# Swaps in a minibinder against a bacterial dihydroneopterin aldolase/epimerase domain-containing protein

Target sequence: MEYLRLKGISRRVHIGLGSEKLKRVRIVVDVEMGVDAGEIGKTDDLSKGIDYRELHKEIFEEMDGEYTTIEALGYHIFQRIKDKFSPQHLSVIVKKPYPPLEGEVESAEVEFRL

Starting binder: RRITVRATWRAGGEELVLELELDEEELREVLPAEPFRAFVEAMGASAEAFLREKAELEAYVAEVRRRRAS

Predicted complex (target, then binder):
Amino acid sequence: MEYLRLKGISRRVHIGLGSEKLKRVRIVVDVEMGVDAGEIGKTDDLSKGIDYRELHKEIFEEMDGEYTTIEALGYHIFQRIKDKFSPQHLSVIVKKPYPPLEGEVESAEVEFRL
Amino acid sequence: RRITVRATWRAGGEELVLELELDEEELREVLPAEPFRAFVEAMGASAEAFLREKAELEAYVAEVRRRRAS
């Protein structure tokens, strides 16, 4: 089984809605996907159905949405990838970095993994 | 099929972790529930809030499991 990793996908996402829904928060997403090596047995130019560009596209499209919480974003990314690629293994981590200046929270992350 | 939900909070050299292992039915019940929403709010507040809401959420998940097991 081979793993495909897209790490450090960083974008500003609309998080924490309500009347102040204009807050855009920098979120970093890491995705690791385990795929059946038998699909690679077709040539690399014919692709076995896993295309890094398609995976990246699915993640970006989901991050364009609006979410109340980072775990809601993470869950939707997780479900979208699971439904489209049917991976044998999947890990989706969403991270919200905090400024370290005040000694407060440095980071918070949520992982969905199967 | 089981899904692991792991939440990690890091501040001041400390790391606090919540880890839940749920099947899809449990996750569908737990994710929108009040104890989970309260936990997520606590993740950004303080270590004390994190630990308090973690305990409440773990108790809630245990209750959900007991209902399903019977």
């Amino acid at each position: 089984m081979e793993y495909l990793r897209l790490k450090g996908i960083s974008r500003r996402v609309h998080i924490g809605l309500g009347s102040e829904k204009l807050k855009r928060v920098r979120i970093v997403v890491d995705v690791e996907m385990g795929v059946d090596a038998g699909e690679i047995g077709k040539t690399d130019d014919l692709s076995k159905g896993i295309d890094y560009r398609e995976l990246h596209k699915e993640i970006f499209e989901e991050m364009d949405g609006e979410y109340t919480t980072i775990e809601a974003l993470g869950y939707h990314i997780f479900q979208r990838i699971k439904d489209k690629f049917s991976p044998q293994h999947l890990s989706v981590i969403v991270k919200k970095p905090y400024p370290p200046l005040e000694g407060e929270v440095e980071s918070a992350e949520v992982e969905f993994r199967l | 099929r089981r899904i692991t939900v792991r939440a990690t909070w890091r501040a001041g050299g400390e790391e606090l972790v919540l880890e839940l292992e749920l099947d899809e039915e449990e996750l569908r019940e737990v994710l929108p529930a009040e104890p989970f929403r309260a936990f997520v709010e606590a993740m950004g507040a303080s270590a004390e809030a994190f630990l308090r809401e973690k305990a409440e959420l773990e108790a809630y998940v245990a209750e959900v499991r007991r209902r399903r097991a019977s």

All structures and changes in binding described here are computed, and none has been checked by measurement.

## F36S+G44E

In the binder's second helix, Phe36 rests against target Glu71, and Gly44 grazes target Tyr98 and Val105. Compared with the starting design, does F36S+G44E improve predicted binding?

Result: Yes, predicted binding improves greatly, and this becomes the running best. Ser36 has no lasting target contact, while Glu44 forms a salt bridge with target Lys96. The new charge pair plausibly helps, as may moving a greasy ring away from an acid, but the swaps cannot be credited separately.

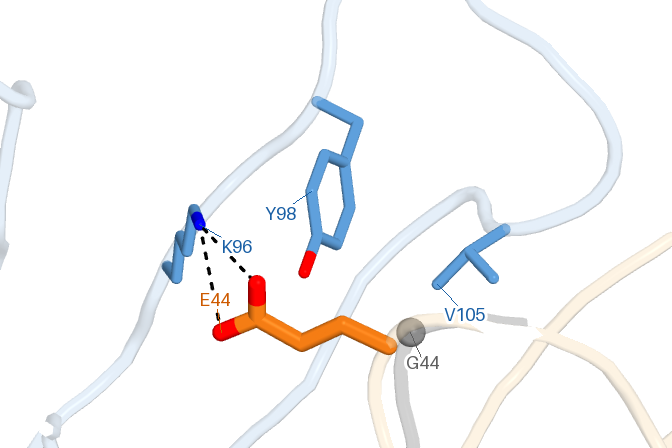
G44E with target Lys96, Tyr98 and Val105, showing the old side chain in gray, the new one in orange and target residues in blue. Only one of the repeated predictions is pictured each time, with dashes for its possible hydrogen bonds; the discussion ignores those that don't recur across predictions.

## V40S

Binder Val40, in the same helix, lies against target Thr69 and Glu71. Does V40S raise the predicted affinity?

Result: Yes, predicted affinity rises, and the swap is kept. Ser40 still touches Thr69 and adds a hydrogen bond to Glu71. A hydroxyl probably suits this polar patch better than valine's methyl groups.

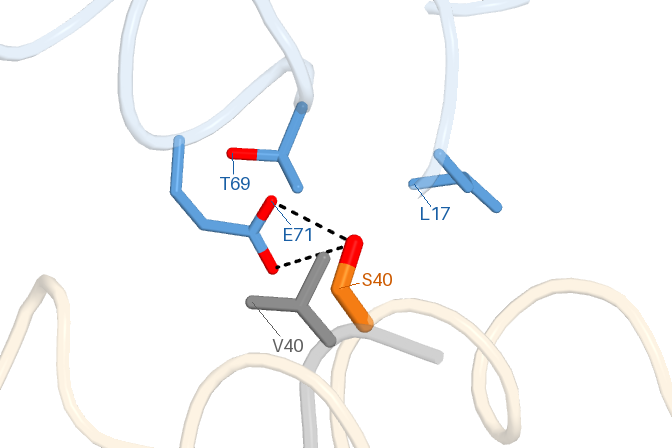
V40S with target Leu17, Thr69 and Glu71.

## E24M

Glu24, in the binder's first helix, forms a salt bridge with target Lys82. What does E24M do to modelled binding?

Result: It weakens modelled binding and is dropped. Met24 only brushes target Phe78, Gln79 and Lys82, so it seems to give up a charge pair for little hydrophobic contact.

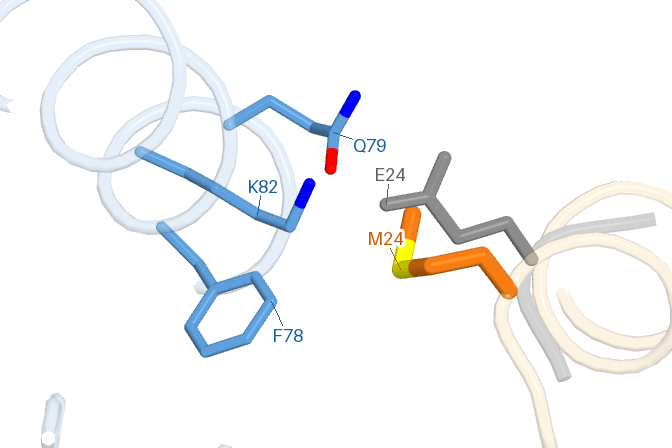
E24M with target Phe78, Gln79 and Lys82.

## T4V+A7F+W9R

Along the binder's first strand, Thr4 lies against target Arg113 and shares backbone hydrogen bonding with it. Ala7 grazes target Glu109 and Val110, and Trp9 leans on target Val105. Does T4V+A7F+W9R improve predicted binding over the running best?

Result: Yes, predicted binding improves, and all three swaps carry forward. Val4 keeps the old contacts, Phe7 meets target Glu71 and Val110, and Arg9 forms a salt bridge with target Glu104. Binder Leu31 also reaches target Phe112. A positive charge should suit this acidic stretch, though no swap is isolated here.

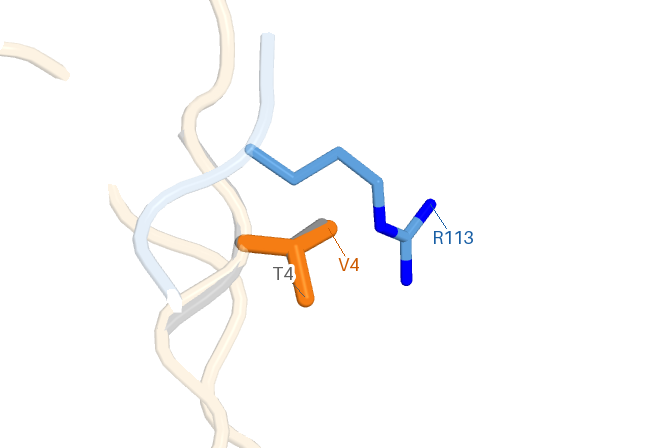
T4V with target Arg113.

## R6E+E19Q+E44D

Binder Arg6 pairs through its backbone with target Glu111, and Glu19, in the second strand, forms a salt bridge with target Arg113. Binder Glu44 lies against and bonds to target Lys96 and Tyr98. Does R6E+E19Q+E44D raise the computed affinity?

Result: No, computed affinity is steady, and the running best stays. Glu6 keeps the backbone pairing but sits near the like charge of Glu111, and Gln19 loses the salt bridge. Asp44 retains the polar bonds to Lys96 and Tyr98. The contacts do not explain why the two apparent setbacks cost so little.

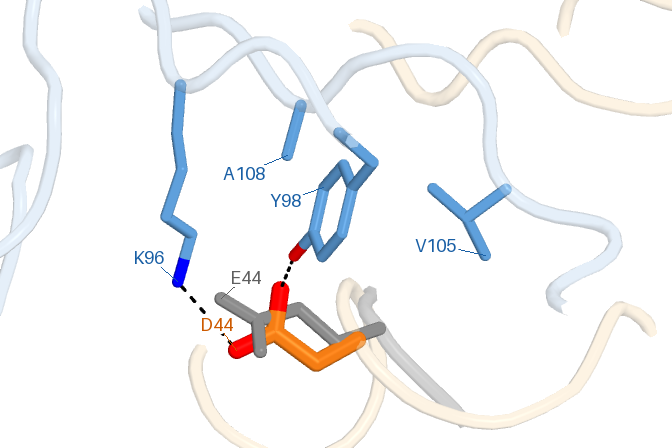
E44D with target Lys96, Tyr98, Val105 and Ala108.

## R6M+F7Q

Binder Arg6 pairs with the backbone of target Glu111, while Phe7 rests on target Glu71 and Val110. What does R6M+F7Q do to predicted binding?

Result: It weakens predicted binding and is set aside. Both new residues keep those contacts, but elsewhere binder Glu24, Leu31 and Glu44 lose contacts with target Gln79, Phe112 and Lys96, respectively. The binder may sit slightly differently, and neither swap can be singled out.

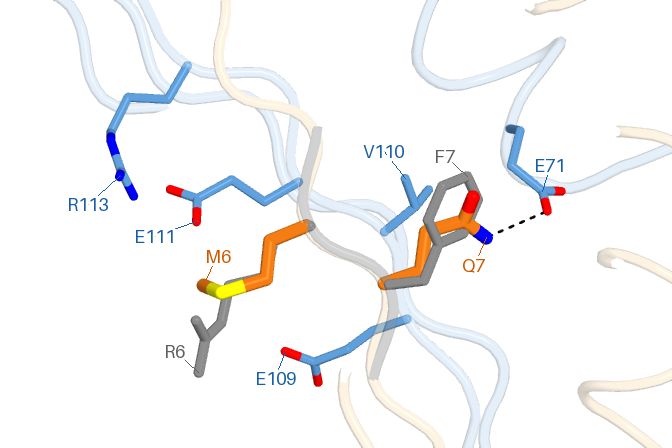
R6M+F7Q with target Glu71, Glu109, Val110, Glu111 and Arg113.

## G12N

Gly12, in the loop after the binder's first strand, skims target Glu104 and Glu106. Against the running best, does G12N improve modelled binding?

Result: No, modelled binding is on a par, and Gly12 stays. Asn12 adds backbone and side-chain hydrogen bonds to Glu104, which may do little more than replace bonds to water.

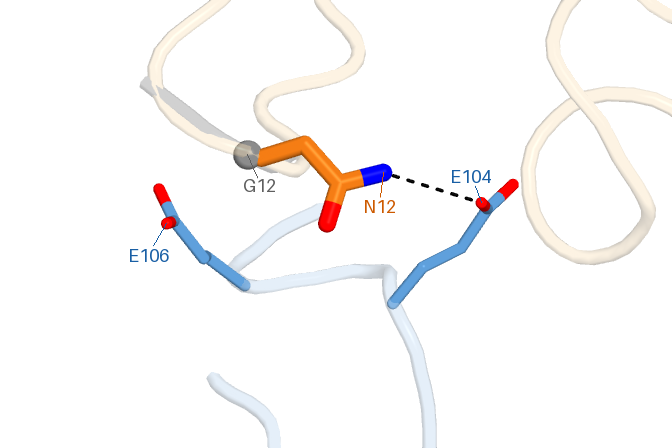
G12N with target Glu104 and Glu106.

## V4A+T8S+L27N

Binder Val4 and Thr8 touch target Arg113 and Glu109, respectively, through both backbone and side chain. Leu27, in the first helix, nestles against target Tyr75 and Phe112. Does V4A+T8S+L27N raise the predicted affinity?

Result: No, predicted affinity drops, and the variant is discarded. Ala4 and Ser8 keep only their backbone bonds, and Asn27 touches Tyr75 but not Phe112. Binder Glu44 also loses target Tyr98. Thinner packing is a likely cause, though the blame cannot be divided.

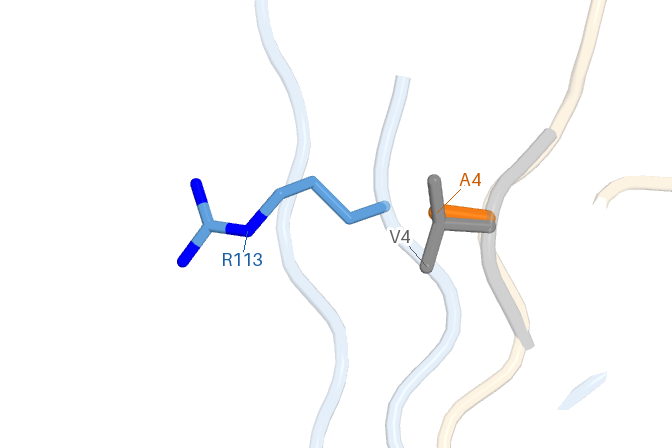
V4A with target Arg113.

## A11R+G13K

Ala11, ending the binder's first strand, touches target Glu104 and Val105, and Gly13 in the loop grazes target Glu106. What does A11R+G13K do to computed binding?

Result: Nothing notable; computed binding holds steady, and neither swap is kept. Arg11 forms salt bridges with Glu104 and Glu106, while Lys13 finds no stable partner. Losses elsewhere, including binder Arg10's backbone bond to Glu106, may offset the gains.

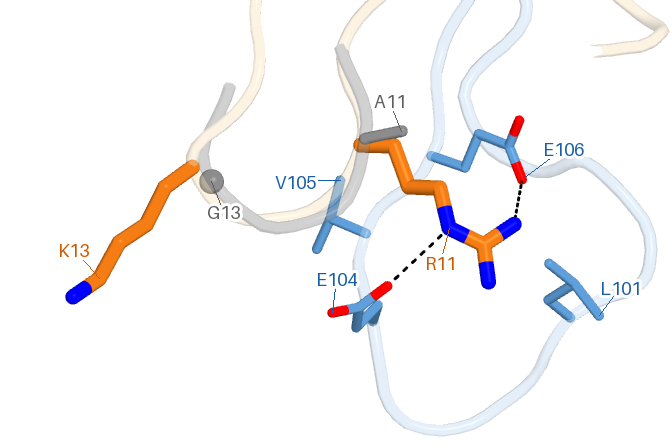
A11R+G13K with target Leu101, Glu104, Val105 and Glu106.

## F7V+R10Y

Binder Phe7 rests on target Glu71 and Val110. Binder Arg10 bonds to the backbone of target Glu106 and Ser107 and forms a salt bridge with Glu109. Does F7V+R10Y improve predicted binding relative to the running best?

Result: No, predicted binding declines sharply, and the pair is dropped. Val7 reaches only Val110, and Tyr10 keeps the backbone bonds without the salt bridge. Trading a positive charge for a bulky ring among acids may be costly, but the valine could contribute too.

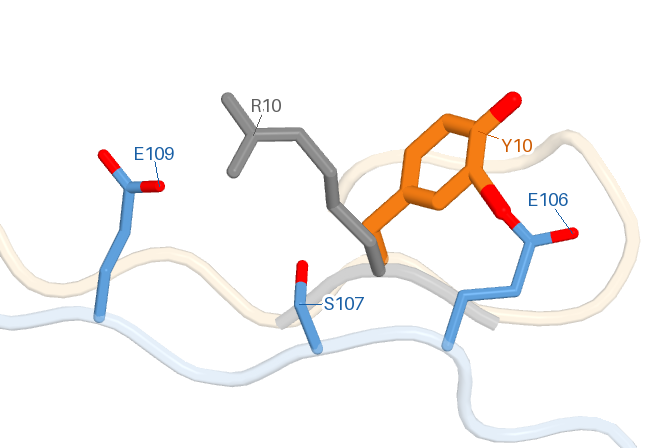
R10Y with target Glu106, Ser107 and Glu109.

## I3Q+R10Q+L27S

Binder Ile3 lies against target Phe78, Arg10 pairs with target Glu109, and Leu27 touches target Tyr75 and Phe112. Does I3Q+R10Q+L27S raise the modelled affinity?

Result: No, modelled affinity drops, so the running best stands. Gln3 still meets Phe78, Gln10 keeps only its backbone bonds, and Ser27 loses Phe112. Either the missing salt bridge or the polar groups beside aromatic rings could be responsible.

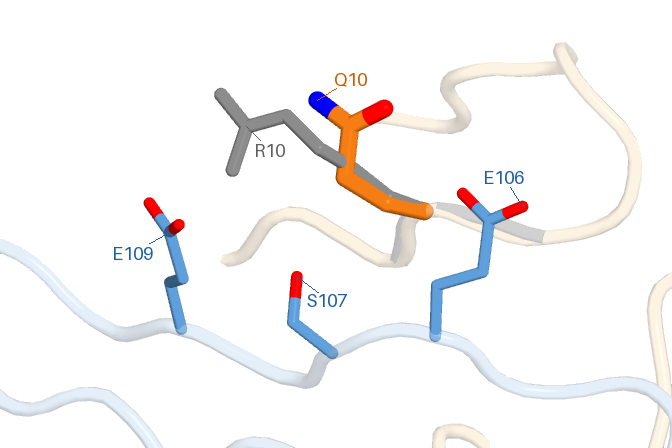
R10Q with target Glu106, Ser107 and Glu109.

## V4Y

Binder Val4 sits alongside target Arg113, backbone bonded to backbone. What does V4Y do to predicted binding?

Result: Predicted binding holds steady, and Val4 stays. Tyr4 makes the same contacts, suggesting that extra bulk adds little here.

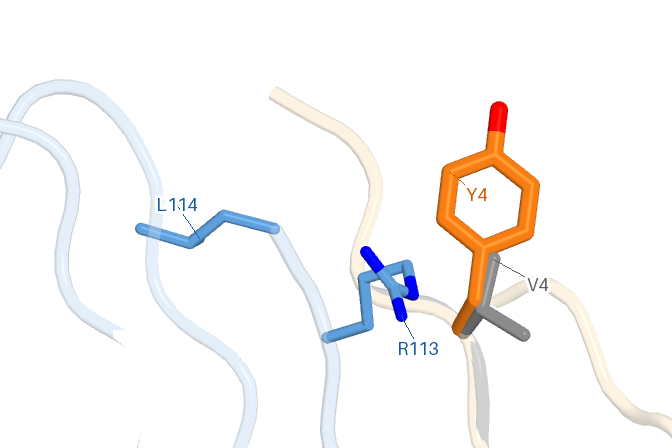
V4Y with target Arg113 and Leu114.

## L27S

Binder Leu27 spans target Tyr75 and Phe112. Compared with the running best, does L27S alone improve computed binding?

Result: No, computed binding declines, and Leu27 stays. Ser27 touches Tyr75 but no longer Phe112, so the two rings appear to need a larger hydrophobic partner. This could also account for the earlier declines of variants with Asn27 or Ser27.

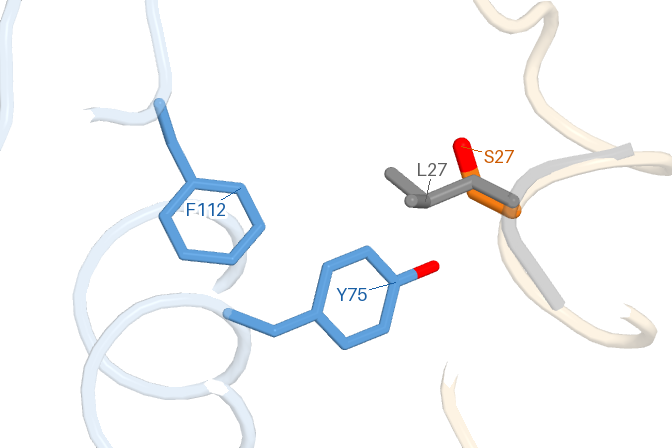
L27S with target Tyr75 and Phe112.

## F7S

The ring of binder Phe7 lies against target Glu71 and Val110. Does F7S raise the predicted affinity?

Result: No, predicted affinity is steady, and the swap is not adopted. Ser7 only skims target Glu71, Glu109 and Val110, and binder Leu31 loses target Phe112. The ring thus seems dispensable, despite its contacts. That casts suspicion on R10Y in F7V+R10Y, although valine need not behave like serine.

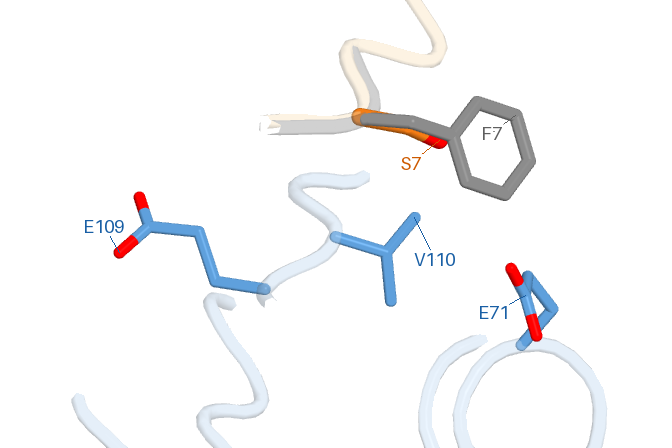
F7S with target Glu71, Glu109 and Val110.

## A11R

Binder Ala11 touches target Glu104 and Val105. What does A11R by itself do to modelled binding?

Result: Nothing notable; modelled binding is level, and Ala11 stays. Arg11 exchanges those contacts for packing and a salt bridge with target Glu106, apparently an even trade.

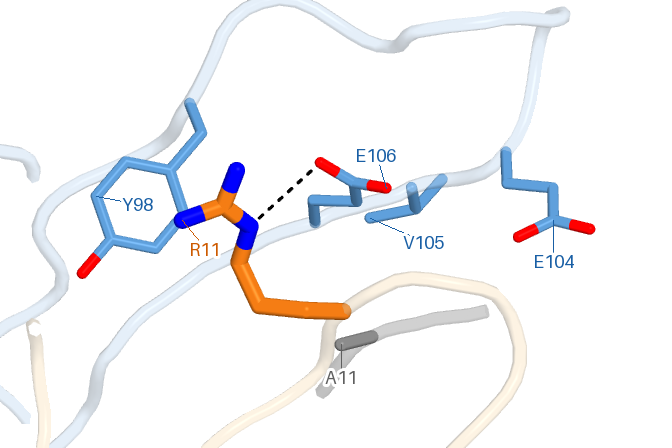
A11R with target Tyr98, Glu104, Val105 and Glu106.

## M43L

Met43, in the binder's second helix, leans on target Ala108. Does M43L improve predicted binding over the running best?

Result: No, predicted binding is on a par, and Met43 remains. Leu43 covers Ala108 too, so either hydrophobic side chain seems to serve.

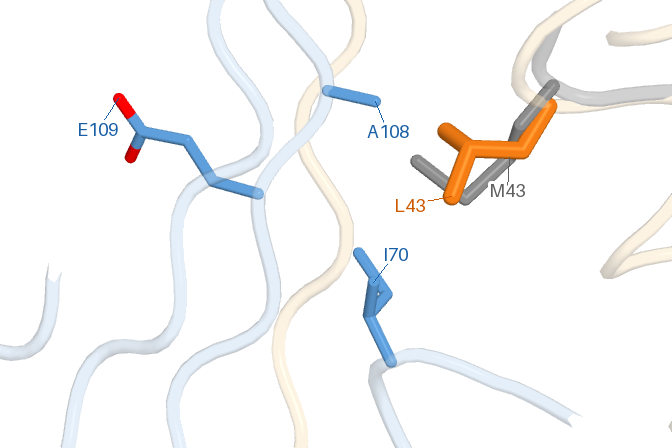
M43L with target Ile70, Ala108 and Glu109.

## V4R

Binder Val4 has backbone and side-chain contact with target Arg113. Does V4R raise the computed affinity?

Result: No, computed affinity is steady, and the running best is unchanged. Arg4 keeps both contacts despite the like charge nearby, perhaps because flexible side chains can hold their charged tips apart.

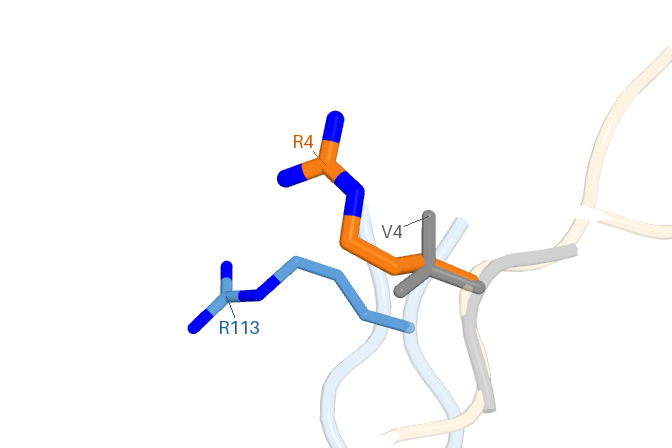
V4R with target Arg113.

## The final design

The best design overall carries T4V+A7F+W9R+F36S+V40S+G44E and is predicted to bind far better than the start, with a confidently modelled interface.

Final binder: RRIVVRFTRRAGGEELVLELELDEEELREVLPAEPSRAFSEAMEASAEAFLREKAELEAYVAEVRRRRAS

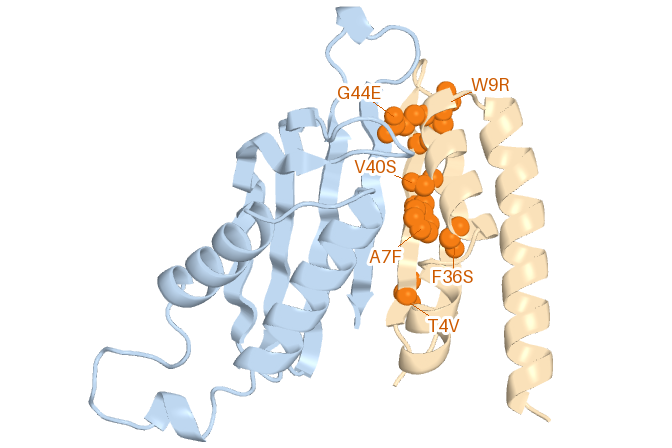
The final complex, with the target in pale blue, the binder in pale orange and side chains that differ from the start as orange spheres.

## What does this target want from a binder?

The predictions favor a strand whose backbone, at binder positions 4, 6, 8 and 10, pairs with the target strand from Glu106 to Arg113. Beside it they favor hydrophobic cover for the target's aromatic patch. Binder Leu27 against Tyr75 and Phe112 has the clearest support, while Ile3, Val5 and Leu31 complete the modelled cover.

They also favor matched polar partners: an acid at binder position 24 for target Lys82, and serine at 40 for target Glu71. An acid at 44 for target Lys96 and arginines at 9 and 10 for target Glu104 and Glu109 look useful too, though that evidence comes only from combined swaps.

Binder position 4 tolerates valine, tyrosine or arginine, 7 tolerates serine, and 43 tolerates leucine. Extra polar bonds from positions 11 and 12 bring no predicted gain. The predictions argue against a small polar residue at 27, methionine in place of the acid at 24, and the combinations R6M+F7Q and, above all, F7V+R10Y.